The target was a bacterial Mov34/MPN/PAD-1 family protein: MIVVPIGASGQRLVFTSAVIEHFEKYQQLRWWQREAGGQLFARLALPEILIEEATGPRPTDWRTRNTYRPNRAAEQLEIANRFSRDLHFIGDWHTHPERVPAPSRTDIESMHEMVRKSAHHFNGFVLTIVGTDPLPRSLYVSVVSGSNMFPLSATKPIQ

The starting binder was a nanobody, numbered sequentially along its chain: QVQLVESGGGLVQAGDSLRLSCAASGRAFSNYAMGWFRQALGKEREFVAVISGDGKEAYYTDSVKGRFTISRDNAKNTVYLQMNSLKPEDTAVYYCARGGTSDVIRFLLLTDELYWGQGTQVTVSS

Here is the predicted structure of the unmutated complex.
């Protein structure tokens, strides 16, 4: 599992082993692998926010080497289904073919558009990008607020 | 600019109950999640409880579950923290906080963007 503190709040995101395995399954390690993505769901065991499920990619999602377009109807069903099990939609994940990822210009534009369009409804605010280096090095995590992105850093494992 | 004014702190004995109140200024109180944090002497501020704007979702840090209850009265622009079975380790300055949206997840993720009250002291003697 990977622990990501949320600023100085005393709270932390915890990516479970199941979620890390899901990310590793879809890392773009070969030239032919398409961009993958999906939604992240968390259980609140405060001060820990336990990211216990990652969904996607779905057979109905549109995927290329550099593009991931989720099936939005499927996303809404996933959110409702997980909420009935005390799993909260917290954000999105997707893969990049570079070793240590950063948000692309397209990622930033998409996030700004989503925030603008959902001013009255909250969609996920954790952006997670998975690169090709071994995790956690290839894990980019940020929290999005309005037009701002606040990158977070994973803590190193205790030896 | 929103102002948050806490009240109801004081000195009590272990096992006692205490109710904190936080009156919020500004418009559209029900659009904002509200919560409580506390800071003991020499420690970092820690999350205690949060309630959604409509009052239908509430979450607590594990150490206070079953003892503390957060509630809100949107007609009075006020959030409350009922603290039962108080322990000496509950001694802290308690801060009211207001989120930027009605959502409890956003409140929890974006603590640097919360609006803060000045705090009220709660002291629990053994």
């Amino acid at each position: 599992m990977i622990v990501v503190p949320i600023g100085a709040s005393g709270q932390r995101l915890v990516f479970t082993s199941a979620v890390i395995e899901h990310f590793e399954k879809y890392q773009q390690l070969r030239w032919w692998q398409r961009e993958a993505g999906g939604q992240l769901f968390a259980r609140l065991a405060l001060p820990e926010i336990l990211i216990e499920e990652a969904t996607g990619p779905r057979p109905t999602d549109w995927r290329t080497r550099n593009t991931y377009r989720p099936n939005r109807a499927a996303e809404q069903l996933e959110i409702a289904n997980r909420f009935s099990r005390d799993l909260h939609f917290i954000g999105d994940w997707h893969t990049h073919p570079e070793r240590v990822p950063a948000p692309s210009r397209t990622d930033i534009e998409s996030m700004h558009e989503m925030v603008r369009k959902s001013a009255h409804h909250f969609n996920g605010f954790v952006l997670t990008i998975v690169g090709t280096d071994p995790l956690p090095r290839s894990l980019y995590v940020s929290v999005v607020s309005g037009s701002n992105m606040f990158p977070l850093s994973a803590t190193k494992p205790i030896q | 600019q929103v102002q948050l004014v806490e009240s109801g702190g004081g000195l009590v004995q272990a096992g006692d109950s205490l109710r904190l109140s936080c009156a919020a200024s500004g418009r559209a109180f029900s659009n904002y999640a509200m919560g409580w944090f506390r800071q003991a002497l020499g420690k970092e501020r820690e999350f205690v409880a949060v309630i959604s704007g409509d009052g239908k979702e509430a979450y607590y840090t594990d150490s206070v579950k079953g003892r503390f209850t957060i509630s809100r009265d949107n007609a009075k622009n006020t959030v409350y923290l009922q603290m039962n079975s108080l322990k000496p380790e509950d001694t802290a300055v308690y801060y009211c906080a207001r989120g930027g949206t009605s959502d409890v997840i956003r409140f929890l993720l974006l603590t640097d963007e919360l609006y803060w009250g000045q705090g009220t002291q709660v002291t629990v003697s053994s």

All structures and outcomes here came from computational prediction, not from laboratory measurement.

## Step 1: positions 105, 106 and 111

Predicted binding deteriorated sharply after Ile105→Tyr + Arg106→His + Thr111→Arg. In the binder's CDR3, Ile105 had rested on target Leu44, His88 and Ile90, Arg106 on target Phe122 and Phe125, and Thr111 on target Ser9. The variant could not be placed reliably, and no single mutation could be blamed.

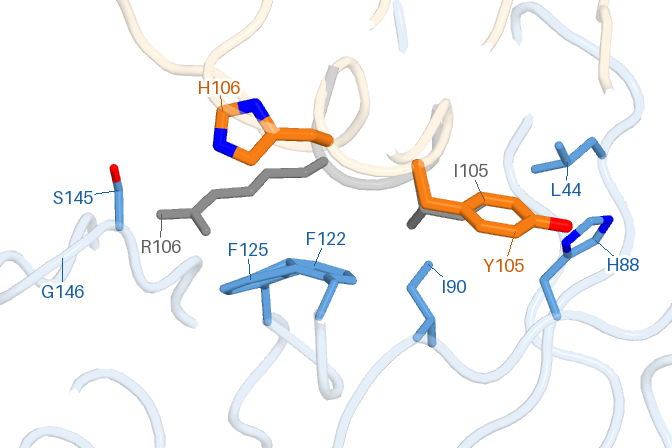
Ile105→Tyr and Arg106→His overlaid on the baseline pose near target Leu44, His88, Phe122 and Phe125, with old side chains gray, new ones orange and target residues blue. Each close-up shows one of several predicted models, with close polar atoms joined by dashes; the description keeps to bonds found in a majority of the models.

## Step 2: position 108

In the Leu108→Glu variant, modelled recognition of the target was much poorer. CDR3 Leu108 had lain against target Leu44 and Leu46, its backbone hydrogen-bonded to target Gln11. No dependable pose remained, probably because a carboxylate is costly to bury between leucines.

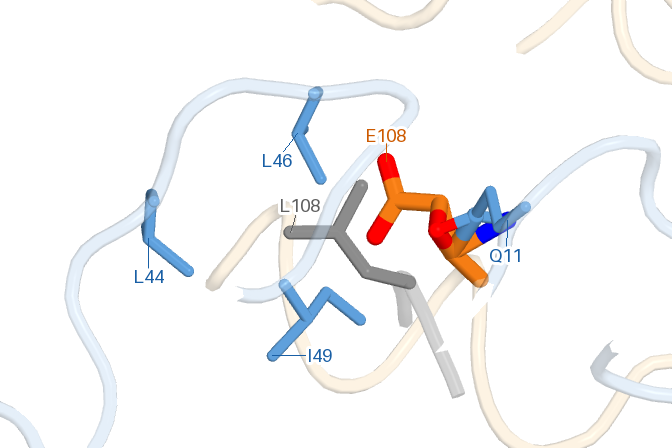
Leu108→Glu beside target Gln11, Leu44 and Leu46.

## Step 3: positions 59, 109 and 110

The prediction for Tyr59→Arg + Leu109→Thr + Leu110→Gln was severely impaired binding. CDR2 Tyr59 had touched target Leu44 and hydrogen-bonded to target His88. In CDR3, Leu109 had met target Ile90 and Val126, and Leu110 target Val143 and Ser145. The pose became uncertain, plausibly because three polar replacements stripped away much of the hydrophobic contact.

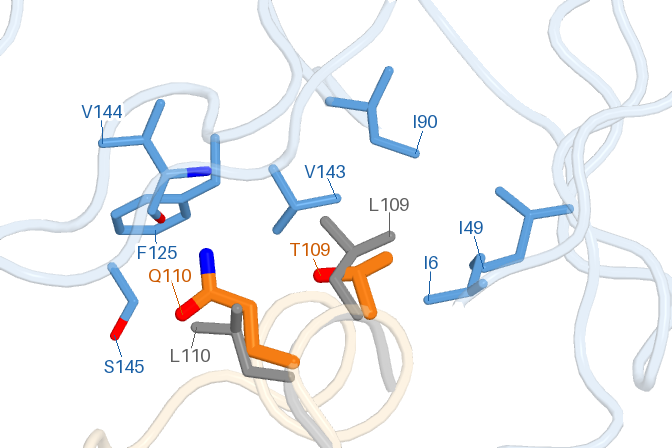
Leu109→Thr and Leu110→Gln overlaid on the baseline pose near target Ile90, Val143 and Ser145.

## Step 4: positions 59 and 108

Between the baseline and the Tyr59→Met + Leu108→Tyr variant, the better predicted binder was the baseline, by far. The variant had no trustworthy pose. Methionine could not reproduce the tyrosine's hydrogen bond to target His88, and a ring at 108 may have crowded target Leu44 and Leu46.

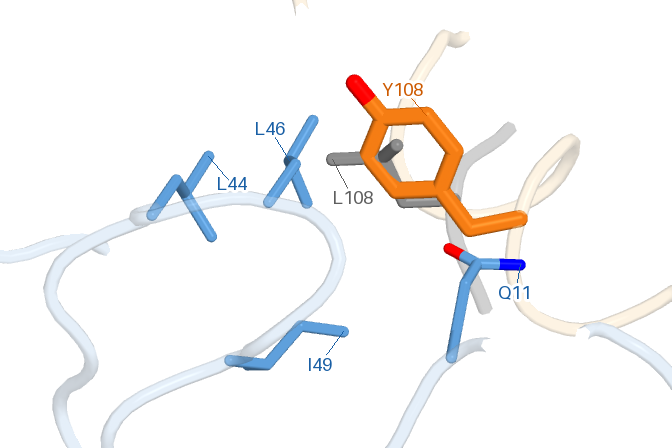
Leu108→Tyr beside target Gln11, Leu44 and Leu46.

## Step 5: positions 100 and 111

Gly100→Gln + Thr111→Gln left the nanobody a stronger predicted binder. CDR3 position 100 made no consistent target contact before or after. Gln111 hydrogen-bonded to target Ser9, which threonine had only rested against.

Elsewhere, binder Phe37 reached target Ser9, binder Leu110 reached target Phe150, and binder Arg106 bonded to target Ser145, while binder Asp103 left target Phe122. The new bonds may have helped, though an indirect effect of Gln100 remained possible. Both mutations entered the baseline.

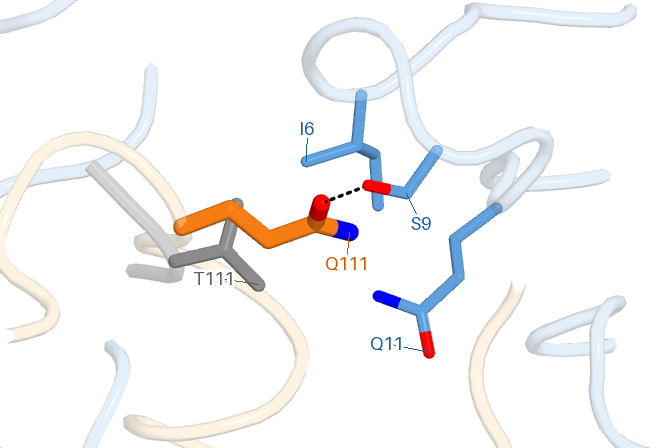
Thr111→Gln beside target Ile6, Ser9 and Gln11.

## Step 6: position 109

With Leu109→Trp in place, the binder was predicted to fall far short of the baseline. Leu109 had nestled among target Ile90, Gly124, Val126 and Val143. Tryptophan gave no credible pose despite being hydrophobic, suggesting that this site had little room to spare.

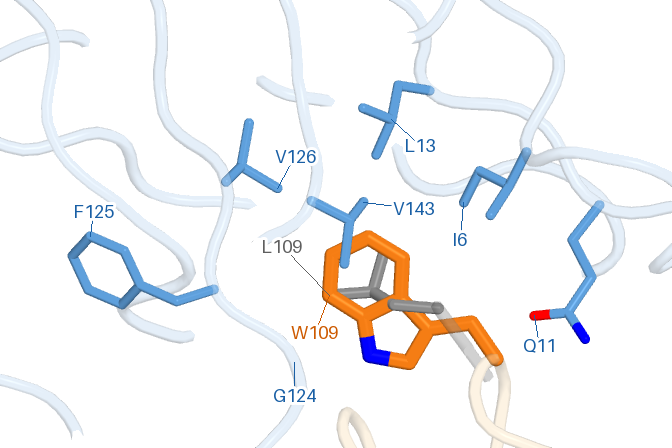
Leu109→Trp near target Gly124, Val126 and Val143.

## Step 7: position 113

Modelled binding fell steeply after Glu113→Tyr. CDR3 Glu113 had hydrogen-bonded to target Ser145, and without it the binder could not be positioned with certainty. Tyrosine can also form hydrogen bonds, but its long, rigid ring presumably could not stand in for the carboxylate.

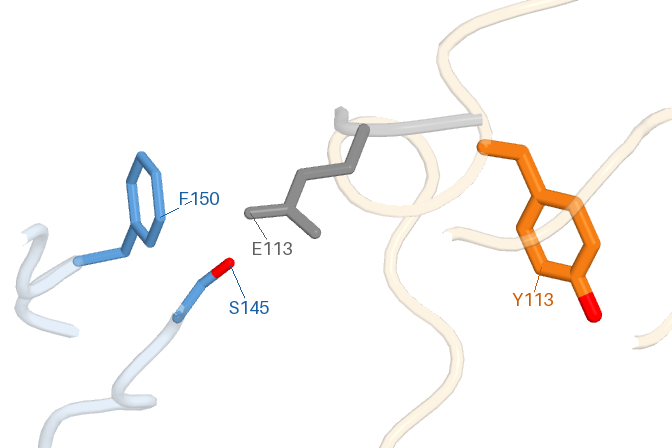
Glu113→Tyr overlaid on the baseline pose near target Ser145 and Phe150.

## Step 8: positions 103, 105 and 106

In the Asp103→Asn + Ile105→Val + Arg106→Ser variant, predicted recognition was better. CDR3 position 103 went from touching target Asn123 to grazing target His121 and Phe122. Val105 kept target His88 and traded target Leu44 for Ile90. Arg106 had lain along target Asn123 and Gly124 and bonded to target Ser145, whereas serine hydrogen-bonded to Asn123, including its backbone.

Binder Thr101 and Leu110 also reached target Asn123, and binder Glu57 met target Phe83, though binder Leu109 lost target Gly124. A shorter side chain at 106 may have let the loops settle together, but the mutations were not separated. All three were carried forward.

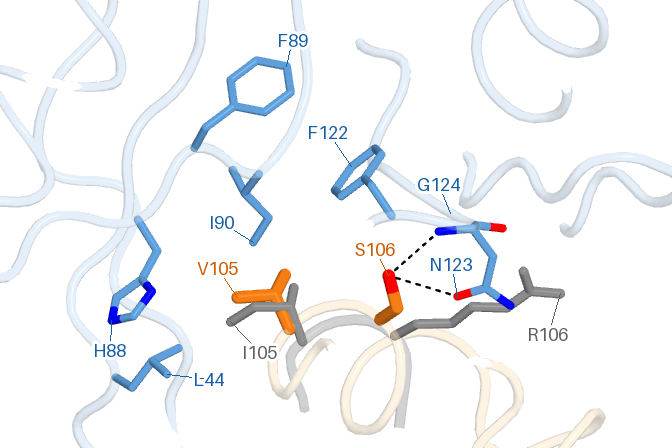
Ile105→Val and Arg106→Ser near target His88, Ile90, Asn123 and Gly124.

## Step 9: positions 109 and 110

For Leu109→Arg + Leu110→Val, the model indicated greatly impaired binding. Leu109 had contacted target Ile90, Phe125 and Val126, while Leu110 had spanned target Asn123, Gly124, Val143, Ser145 and Phe150. No reliable pose emerged. A charge in a nonpolar site and valine's shorter reach were both plausible causes.

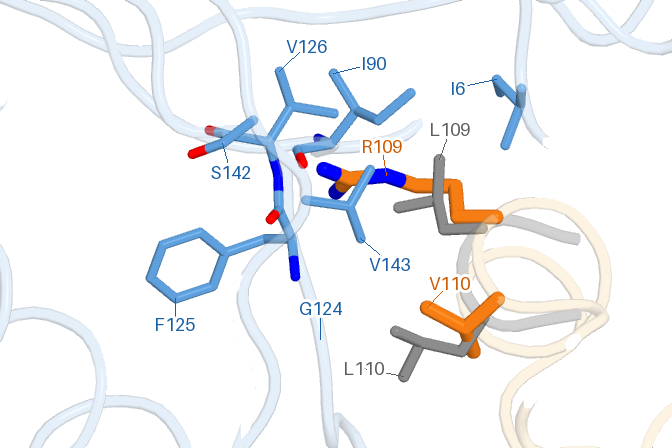
Leu109→Arg and Leu110→Val overlaid on the baseline pose near target Ile90, Phe125, Val126 and Val143.

## Step 10: positions 105 and 111

Of the baseline and the Val105→Ile + Gln111→Val variant, the variant was the better predicted binder. The restored isoleucine touched target Leu44 and His88 instead of His88 and Ile90. Val111 gave up the hydrogen bond to target Ser9 but fitted against both Ser9 and target Ile6.

Binder Glu113 gained target Phe150, while binder Tyr59 lost target His88 and binder Glu57 lost target Phe83. Added nonpolar contact apparently outweighed the lost hydrogen bonds. The pair joined the baseline.

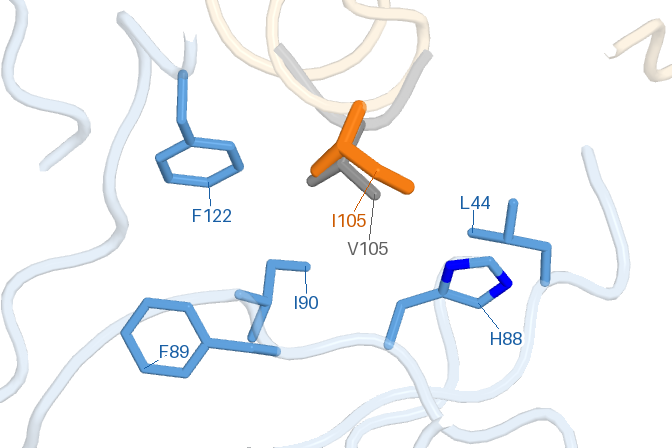
Val105→Ile beside target Leu44, His88 and Ile90.

## Step 11: positions 103 and 106

Asn103→Lys + Ser106→Gly made the nanobody a much weaker predicted binder. Asn103 had brushed target His120, His121 and Phe122, and lysine brushed only His120. Ser106 had hydrogen-bonded to the backbone of target Asn123 and Gly124, which glycine scarcely reached. Losing this side chain may have left a gap or loosened CDR3, though lysine could also have contributed.

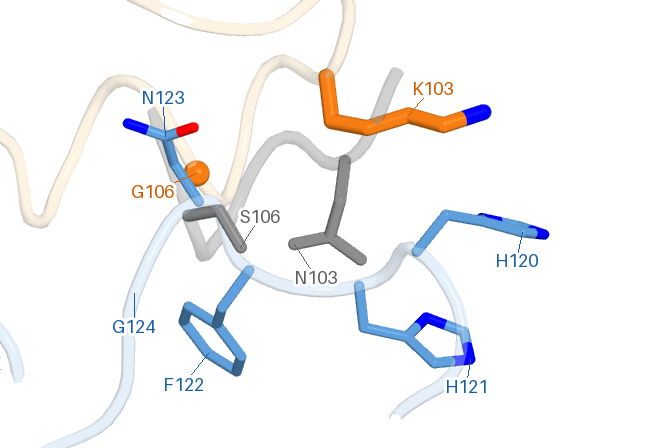
Asn103→Lys and Ser106→Gly near target His120, Asn123 and Gly124.

## Step 12: position 108

Carrying Leu108→Pro, the binder badly underperformed the baseline in the prediction and had no settled pose. Leucine had contacted target Gln11, Leu44 and Leu46, with a backbone hydrogen bond to Gln11. Proline is shorter, lacks a backbone NH and restricts the chain, so it probably disturbed both packing and loop shape.

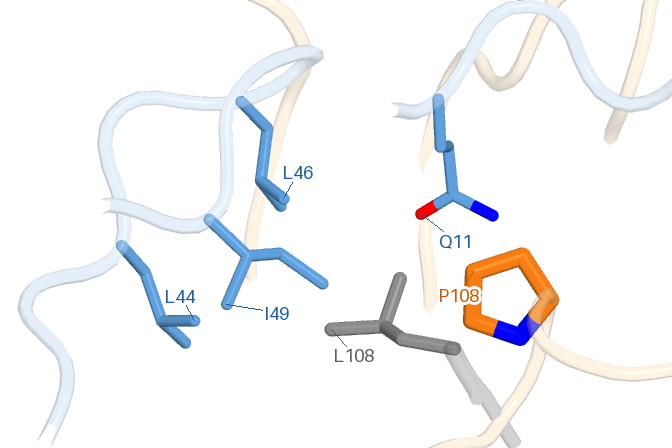
Leu108→Pro overlaid on the baseline pose near target Gln11, Leu44 and Leu46.

## Step 13: positions 106, 111 and 112

Computed binding worsened greatly after Ser106→Arg + Val111→Thr + Asp112→Glu. Arginine lay against target Asn123 and Gly124 without serine's hydrogen bonds. Threonine kept target Ser9 but lost target Ile6. CDR3 Asp112 had rested on target Phe150, whereas glutamate only skimmed target Gly7. Binder Glu113 also lost Phe150 and a hydrogen bond to target Asn148, so the damage seemed spread along the loop.

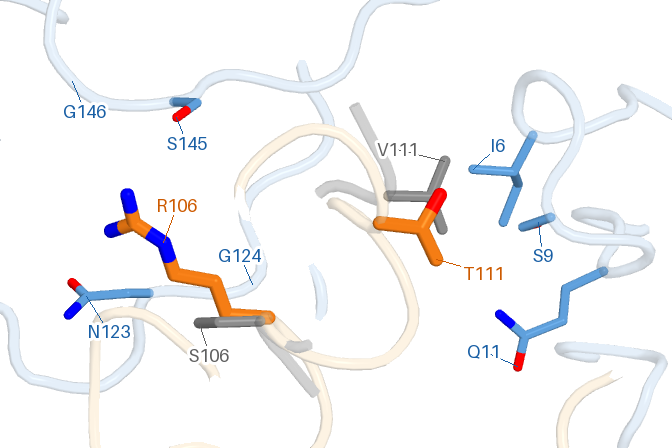
Ser106→Arg and Val111→Thr near target Ile6, Ser9, Asn123 and Gly124.

## Step 14: positions 59, 106 and 109

In the Tyr59→Arg + Ser106→Ile + Leu109→Ile variant, predicted recognition was far poorer, with no dependable pose. Tyr59 had covered target Leu44, Ser106 had bonded to the target backbone, and Leu109 had met target Ile90, Val126 and Val143. Isoleucine branches closer to the backbone than leucine and may have fitted badly, but either accompanying mutation could explain the loss.

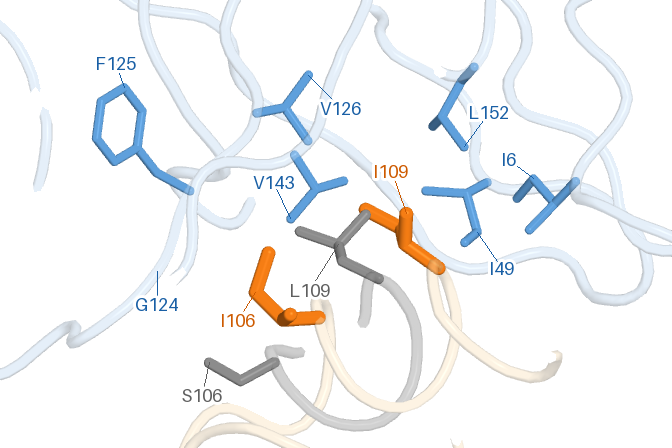
Leu109→Ile and Ser106→Ile near target Gly124, Val126 and Val143.

## Step 15: positions 59 and 106

The prediction for Tyr59→Val + Ser106→Met was heavily impaired binding. Valine still touched target Leu44. Methionine replaced serine's hydrogen bonds with contacts to target Asn123, Gly124, Val143 and Ser145. However, binder Asp62 lost its backbone bond to target Leu46, binder Leu108 left target Leu44, and binder Leu110 left target Ser145. The longer side chain may have gained its contacts by displacing the binder.

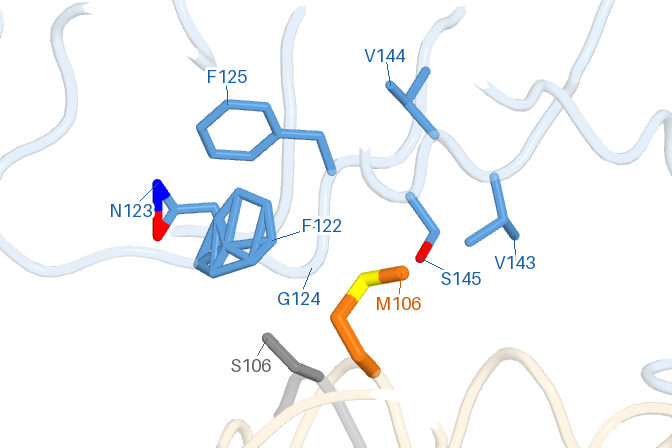
Ser106→Met near target Asn123, Gly124, Val143 and Ser145.

## Step 16: position 106

Comparing the baseline with the Ser106→Ala variant, the better predicted binder was the variant. Alanine gave up the bonds to the backbone of target Asn123 and Gly124 and settled against target Phe125. Binder Asn103 and Ile105 also reached that ring, and binder Leu110 gained target Val144, although Ile105 left target His88 and binder Leu108 left target Leu44.

This single mutation showed that serine's hydroxyl was dispensable in the model. A methyl group probably let CDR3 close around Phe125. Ala106 entered the baseline.

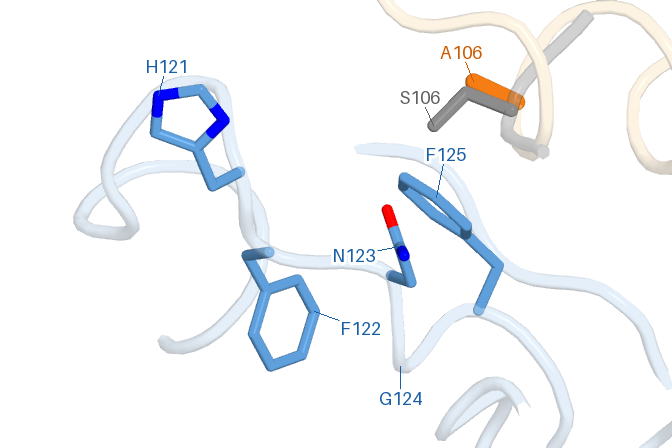
Ser106→Ala beside target Asn123, Gly124 and Phe125.

## Step 17: positions 59 and 111

Tyr59→Gln + Val111→Leu left the nanobody a far weaker predicted binder. Glutamine kept contact with target Leu44, while leucine kept target Ser9 but exchanged target Ile6 for Gln11. Binder Ile105 regained target His88. In the framework, however, binder Arg45 and Phe47 lost backbone bonds to target Gly10 and Ser9, respectively, and Phe47 left Gln11. Leucine may have pushed this target loop away, though its effect was not isolated.

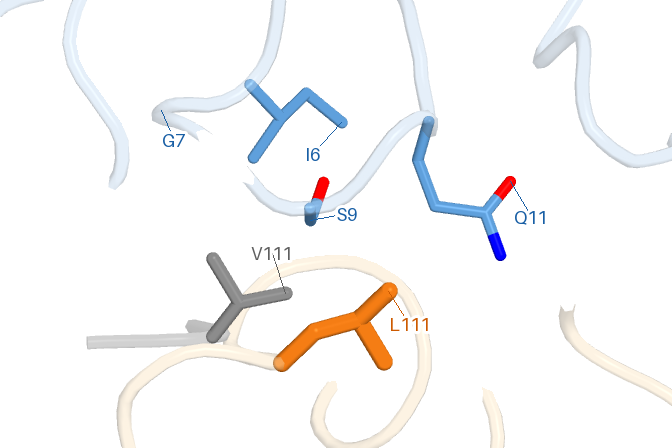
Val111→Leu beside target Ile6, Ser9 and Gln11.

## What the predictions favored

The best design came from step 16 and carried Gly100→Gln + Asp103→Asn + Arg106→Ala + Thr111→Val. It had a confidently modelled interface and was predicted to bind far better than the starting nanobody.

Its sequence was: QVQLVESGGGLVQAGDSLRLSCAASGRAFSNYAMGWFRQALGKEREFVAVISGDGKEAYYTDSVKGRFTISRDNAKNTVYLQMNSLKPEDTAVYYCARGQTSNVIAFLLLVDELYWGQGTQVTVSS

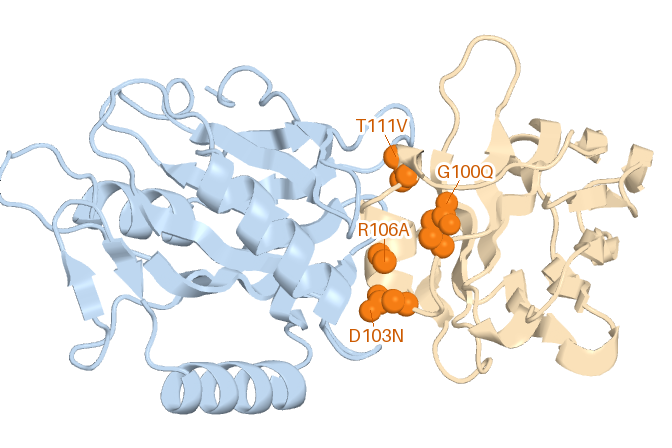
The final complex, with the target pale blue, the binder pale orange and side chains that differ from the start as orange spheres.

The predictions favored a closely fitted hydrophobic CDR3. Binder Leu108 met target Leu46, Leu109 met target Phe125, Val126 and Val143, and Leu110 stretched from target Phe125 to Phe150. Ile105 and the small Ala106 completed the cluster around target Phe125, while the compact Val111 suited target Ile6 and Ser9.

Polar contacts bordered this core. Binder Asn103 bonded to target Phe122's backbone and to Asn123, and binder Glu113 to target Ser145 and Asn148. Binder Arg45, Phe47 and Asp62 paired backbone to backbone with target Gly10, Ser9 and Leu46, respectively. Binder Tyr59 rested on target Leu44, and every variant replacing it fared worse, though always alongside other mutations.

The clearest things to avoid were a negative charge or proline at binder position 108, tryptophan at 109 and tyrosine at 113. Combined mutations also argued against glycine or bulky residues at 106. Overall, the predictions favored nonpolar side chains sized to their sites, with the surrounding backbone hydrogen bonds preserved.